User: The target is a PadR N-terminal domain-containing transcription regulator. The site mixes exposed aromatic rings with acidic and basic side chains. How can an antibody Fv cover the rings while accommodating the charges?

Target: MKNHRELLKGSTDHLLLSLIEQEPTYGYQLIKEIGKRSGGYFQFKESTLYPALHRLENEGFIEGKWERLPNGQERRYYYLTESGRRVLNEKRNEWLGFSAAVNLVIEPVKVSEGVKF

Starting Fv: VH: QVQLVQSGAEVKKPGSSVKVSCKASGYTFTNYGISWVRQAPGQGLEWIGGIDTSSGITNYNAKFQGRVTITVDKSTTTAYMELSSLRSEDTAVYFCARGVGRKSPDDMGVWGQGTTVTVSS VL: DIQMTQSPSSLSASVGDRVTITCKASQSVGAELAWYQQKPGKAPKFLIYVASTLHSGVPDRFSGSGSGTDFTLTISSLQPEDFATYFCQQSELLPLTFGQGTKLEIK

Predicted starting complex, target first:
Amino acid sequence: MKNHRELLKGSTDHLLLSLIEQEPTYGYQLIKEIGKRSGGYFQFKESTLYPALHRLENEGFIEGKWERLPNGQERRYYYLTESGRRVLNEKRNEWLGFSAAVNLVIEPVKVSEGVKF
Amino acid sequence: QVQLVQSGAEVKKPGSSVKVSCKASGYTFTNYGISWVRQAPGQGLEWIGGIDTSSGITNYNAKFQGRVTITVDKSTTTAYMELSSLRSEDTAVYFCARGVGRKSPDDMGVWGQGTTVTVSS
Amino acid sequence: DIQMTQSPSSLSASVGDRVTITCKASQSVGAELAWYQQKPGKAPKFLIYVASTLHSGVPDRFSGSGSGTDFTLTISSLQPEDFATYFCQQSELLPLTFGQGTKLEIK
């Protein structure tokens, strides 16, 4: 496996903001969802996830609210802010452009039509 | 300069109420939550509750539910904590604190100087 | 409520010593763990949040580690100004709860 940490550093904010955009959620649920949706490719640890969440909150891209779970516990849920939505959209567009450009270079040249023999 | 300045010491009789103020300065008040924490003589720290300063939504430690009211006045950037039906075991130093993270009162990075409340007959 | 238990309750140490204080939560708090320093007659001073991130202005001789239920505060080379009481505090669930404190005294 290539160095997951180097590849992950540029994507952590994207992954977190994208999941929080879809539905307000809390830290443990984010770890589970990232692992599930990536087919196990991303396996965030609490020591990685929580610092990223607190950084995004400090920067004003998400905000935490105390919400009551069905079992009566109050847990901190994260919500996307207006500025977080803007940053997410910018990062999403940058990723789409970047990935499209990379694929144009590294994908095999498509043979349009071969002569049949 | 981020600062929280609390009101002065109070001496109260059992059954009365106390209202402690916490004046915030040096930052945008509505961007950060406020918590209230107390410390009885020779004891540890006890969280009373907190407030989202923009929405006014509060969370209280169930131990104090029904006796405590936390409020804010955005125009004066001041938070208040009122504790009613005082008992001798409510004798403590009461602190207000601001979170380091936006909206969150949890990581209490800035503290007021404390307000001593003495409840005696 | 999540109970936070610190060990030891007190300890004596000399300037220059390495000191380790532990904090145990009654259930997982993820990395939602802060450390505070308090001197007599003063408000607590914020040291560490998210288990291991030093607050601005805190000397690098302080370090924090752990996740889940077991956390450690370490002072790598004790200085005279470090004699104080230290508290851990979890923020995973309400109510926010503190450890009972660890008093660090000069030997």

Model: Covering a ring can be favorable, but burying a charge without a partner is costly, so each change depends on its neighbors. Every structure and outcome here is a computed prediction, with nothing measured in a lab. Each variant is compared with the working design, the best so far. Numbering is sequential along each chain, and antibody residues are marked VH or VL.

User: VL S91 only grazes target W66. Does S91L improve predicted recognition?

Model: No, predicted recognition worsens sharply. The variant has no reliable pose, so its contacts are unknown. Leucine may be too bulky for this spot in CDR-L3.

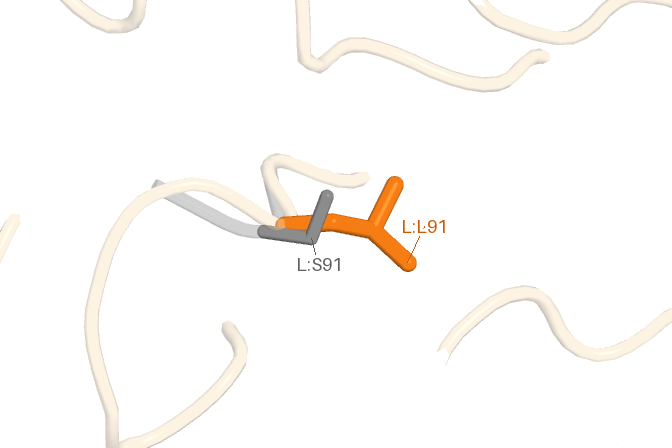
VL S91L, with no target residue near enough to draw; close-ups show old side chains gray, new ones orange and target residues blue. The close-ups each come from a single predicted structure, whose polar contacts are dashed; the text goes by what most predictions agree on, which may be fewer bonds.

User: VH S104, in CDR-H3, brushes target E57 and R76. How would you classify the effect of S104E?

Model: Predicted binding is greatly decreased, with no dependable pose. A small hydroxyl side chain may suit this space, whereas glutamate could crowd it or repel target E57.

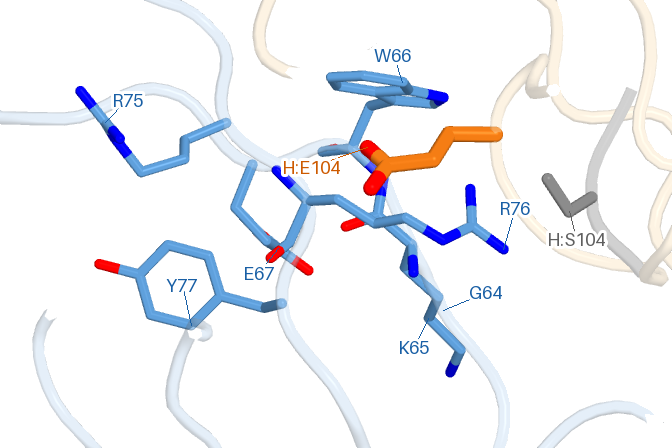
VH S104E with target residues including G64, W66 and R76.

User: VL E92, in CDR-L3, forms a salt bridge with target R75. Verdict on E92T?

Model: Strongly detrimental in the prediction, which cannot place the antibody with confidence. Threonine is short and neutral, so losing the charge pair is the likely cause.

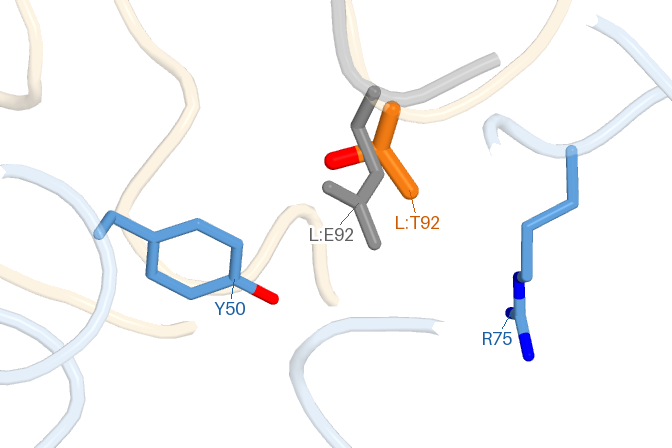
VL E92T with target Y50 and R75.

User: Suppose VL E92H replaces that bridging glutamate, alongside VL Q27L, where glutamine skims target Q73. Would modelled binding get stronger?

Model: No, it is predicted to weaken greatly, and the pose is uncertain. Mostly neutral histidine is probably a poor partner for target R75, though either change could contribute.

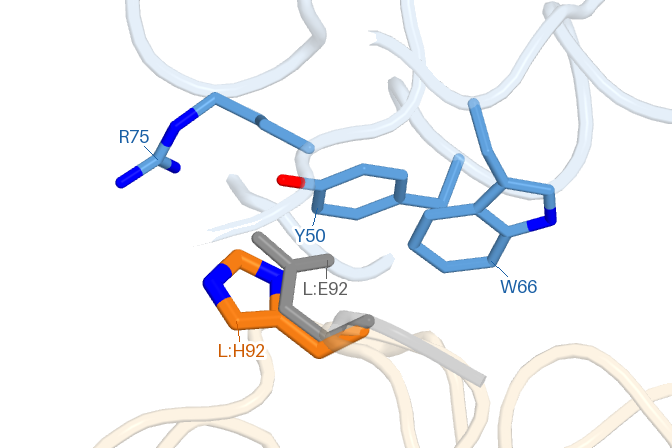
VL E92H with target Y50, W66 and R75.

User: VL A31 rests against target E46 and Y50, while VH S104 lightly meets target E57 and R76. Do VL A31S and VH S104A together improve recognition?

Model: No, computed recognition is far worse, with no trustworthy pose. One change adds a hydroxyl at a packed spot and the other removes one. Their effects cannot be separated.

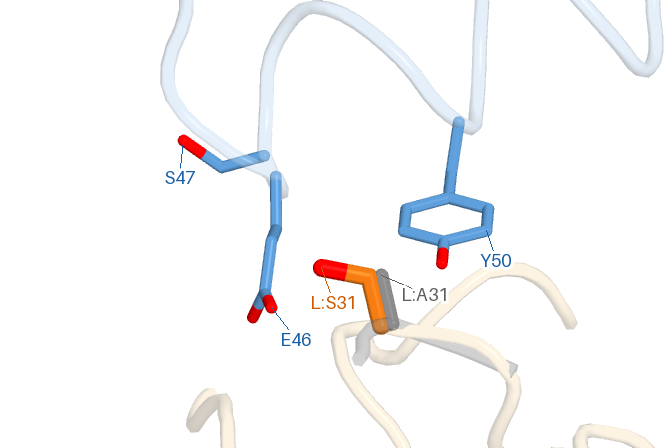
VL A31S with target E46, S47 and Y50.

User: VH R102 lies against target N58 and G60. VL L94 contacts target W66 and E74, with a backbone-to-backbone hydrogen bond to the latter. Classify VH R102H plus VL L94Y.

Model: Expected binding is greatly decreased, and no clear pose emerges. Histidine's shorter reach, tyrosine's bulk or both might be responsible.

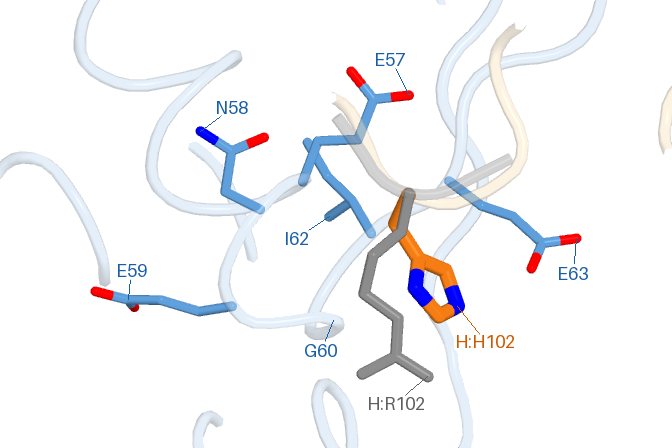
VH R102H with target residues including E57, N58 and G60.

User: What is the verdict on VL E92D, at the salt bridge to target R75?

Model: Predicted to be highly detrimental, again without a reliable pose. Aspartate keeps the charge but is one methylene shorter. Taken with threonine and histidine, it suggests this position needs both negative charge and reach.

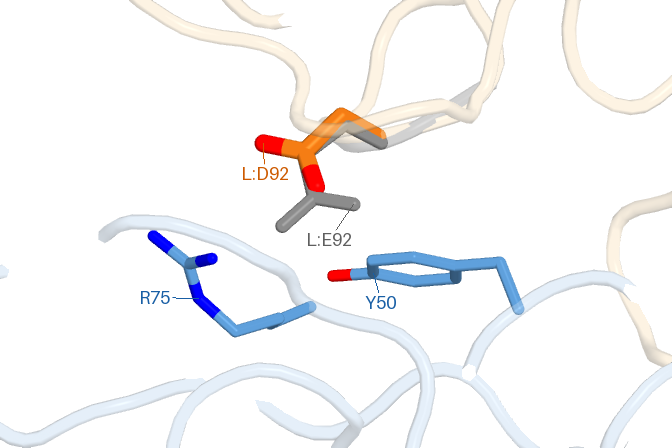
VL E92D with target Y50 and R75.

User: VL G30, in CDR-L1, hardly reaches target E46 and Y50. Would G30Y strengthen binding?

Model: Yes, predicted binding gets stronger. The tyrosine packs against target Y28, E46 and Y50, probably covering an aromatic patch that glycine leaves open. VH N59 loses its packing against target W66, but the balance is favorable, and VL G30Y enters the working design.

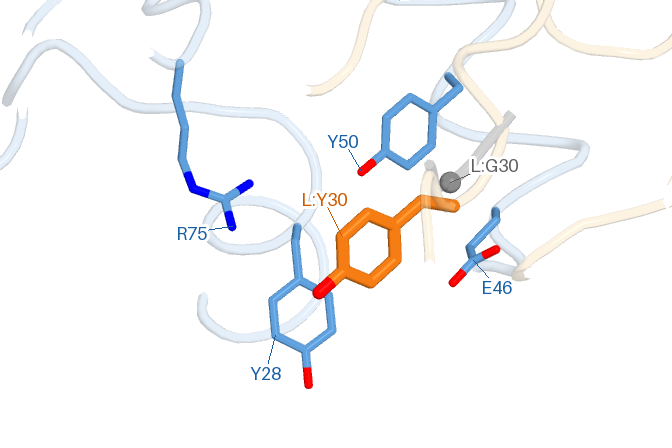
VL G30Y with target Y28, E46, Y50 and R75.

User: With VL Y30 on that patch and VL L94 against target W66 and E74, does combining VL Y30F and L94D improve recognition?

Model: No, modelled recognition falls steeply, leaving no credible pose. Putting a charge between target W66 and acidic E74 is a plausible cause, but this pair does not isolate it.

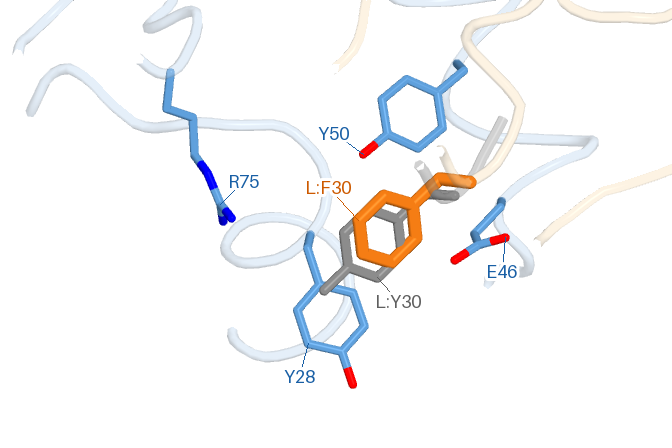
VL Y30F with target Y28, E46, Y50 and R75.

User: Classify VL L94Y alone, replacing the leucine on target W66 and E74.

Model: Predicted binding is greatly decreased, and the pose is unresolved. This change is therefore damaging even without VH R102H. Leucine's size and nonpolar shape may let the two backbones approach closely enough to hydrogen-bond.

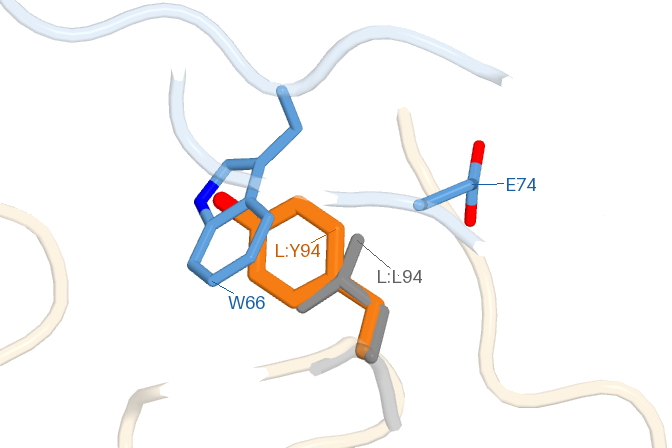
VL L94Y with target W66 and E74.

User: VH K103 leans on target E63. Verdict on K103N?

Model: Neutral, as predicted. Asparagine hydrogen-bonds to target E63, apparently trading one contact for another of similar worth. The working design keeps lysine.

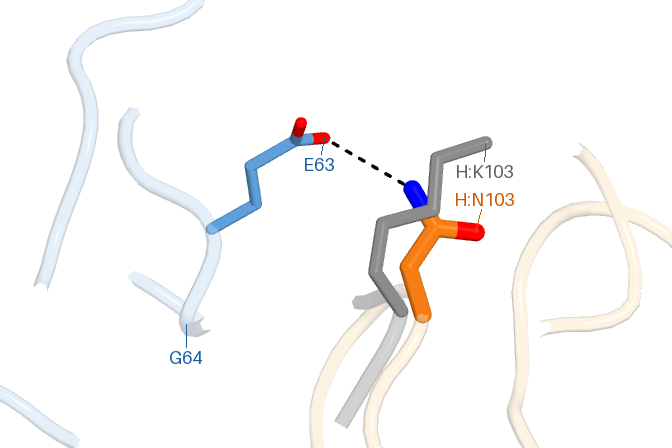
VH K103N with target E63 and G64.

User: VH D106 makes a salt bridge with target R76, and VH D107 hydrogen-bonds to target H54. Would binding get stronger with D106E and D107Y?

Model: Yes, it is expected to strengthen, and both join the working design. VH Y107 packs against target H54. VH E106 keeps the bridge and packs against target R76, but sits near the like charge of target E57. Elsewhere, VH N59 regains target W66, and VH R102 shifts from target G60 to N58. Added packing may explain the gain, though neither change can be credited alone.

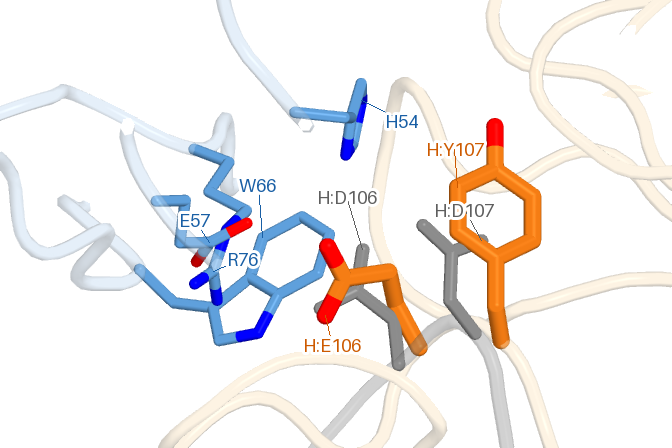
VH D106E and D107Y with target H54, E57, W66 and R76.

User: VL Y30 covers target Y28, E46 and Y50. Does Y30W improve recognition?

Model: No, predicted recognition worsens. Tryptophan touches the same residues, so the contacts do not explain the drop. Its larger ring may fit less comfortably.

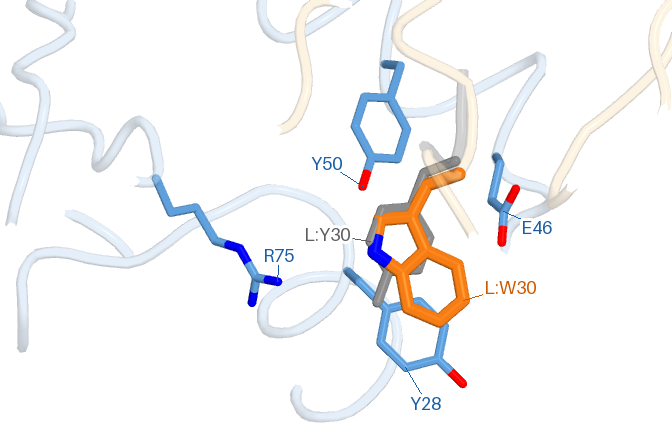
VL Y30W with target Y28, E46, Y50 and R75.

User: VH E106 pairs with target R76 while lying near target E57. Classify E106A.

Model: Computed binding is increased. Alanine gives up the salt bridge but still packs against target R76, which gains backbone hydrogen bonds from VH R102 and S104. VH R102 moves its packing from target N58 back to G60, and VH D52 no longer sits near the like-charged target E63. Less repulsion and a better-seated loop probably outweigh the lost bridge. The working design takes VH A106.

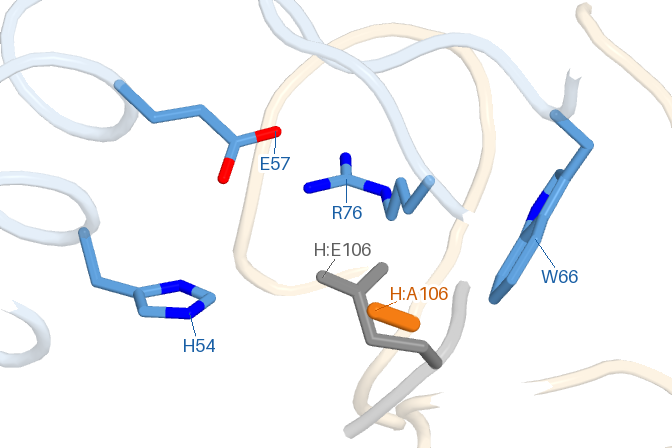
VH E106A with target H54, E57, W66 and R76.

User: VL L96 sits against target W66, and VL Y30 against target Y28, E46 and Y50. Verdict on VL L96D with Y30W?

Model: Severely detrimental in the prediction. VL W30 keeps those neighbors, but VL D96 scarcely reaches target W66. The backbone bonds to target R76 disappear, as does VL E92's packing against target R75. Y30W alone costs less in the preceding working design, suggesting that a charge at this nonpolar contact adds harm.

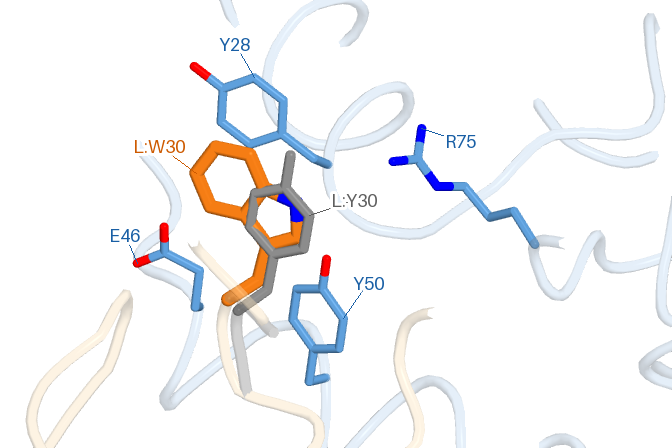
VL Y30W with target Y28, E46, Y50 and R75.

User: If VL Y30F alone altered the ring on target Y28, E46 and Y50, would binding get stronger?

Model: No, predicted binding stays about the same. Phenylalanine keeps those contacts, so the hydroxyl seems dispensable. That also points to VL L94D as the likely problem in the earlier pair. The working design retains tyrosine.

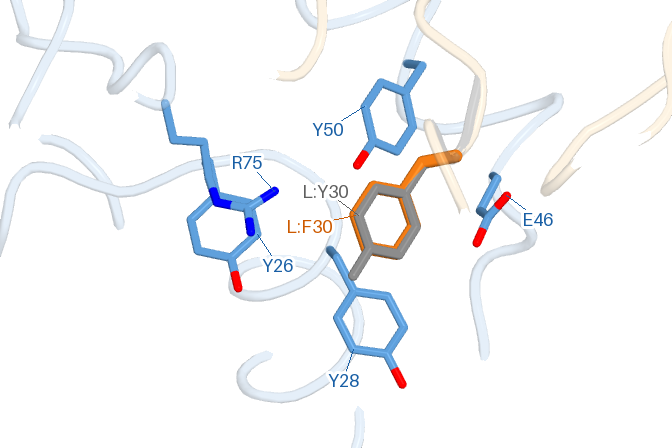
VL Y30F with target Y26, Y28, E46, Y50 and R75.

User: Which design is best overall?

Model: The one carrying VL G30Y, VH D106A and VH D107Y relative to the start. Its predicted binding is far better, and its interface is modelled with confidence.

Final Fv: VH: QVQLVQSGAEVKKPGSSVKVSCKASGYTFTNYGISWVRQAPGQGLEWIGGIDTSSGITNYNAKFQGRVTITVDKSTTTAYMELSSLRSEDTAVYFCARGVGRKSPAYMGVWGQGTTVTVSS VL: DIQMTQSPSSLSASVGDRVTITCKASQSVYAELAWYQQKPGKAPKFLIYVASTLHSGVPDRFSGSGSGTDFTLTISSLQPEDFATYFCQQSELLPLTFGQGTKLEIK

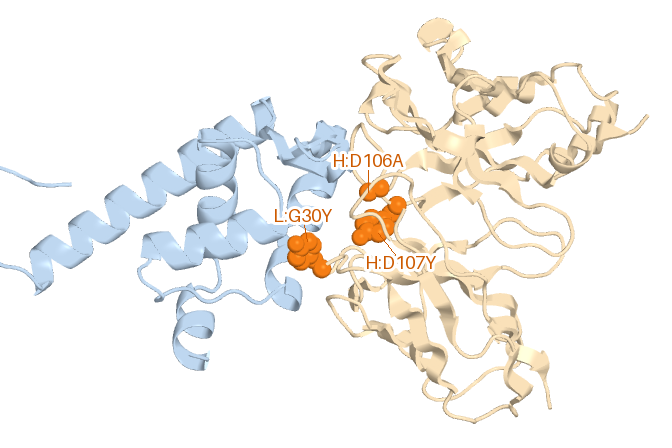
The whole final complex, with the target pale blue, the binder pale orange and side chains that differ from the start as orange spheres.

User: What does this target want from a binder?

Model: On the target's helices, the predictions favor aromatic cover: tyrosine or phenylalanine at VL 30 against target Y28, E46 and Y50. Tyrosine at VH 107 against target H54 fits that pattern, though its support comes from a paired change.

Along the strands, they favor glutamate at VL 92 to reach target R75, and leucines at VL 94 and 96 against target W66, with the backbone bond to target E74 intact. Near target E57 and R76, they favor small residues, serine at VH 104 and alanine at VH 106. VH 103 accepts lysine or asparagine.

They disfavor extra bulk at VL 91 and 94, tryptophan at VL 30, shortening or neutralizing VL E92, and probably acids in place of the leucines. They also disfavor glutamate near target E57, even where it can form a salt bridge.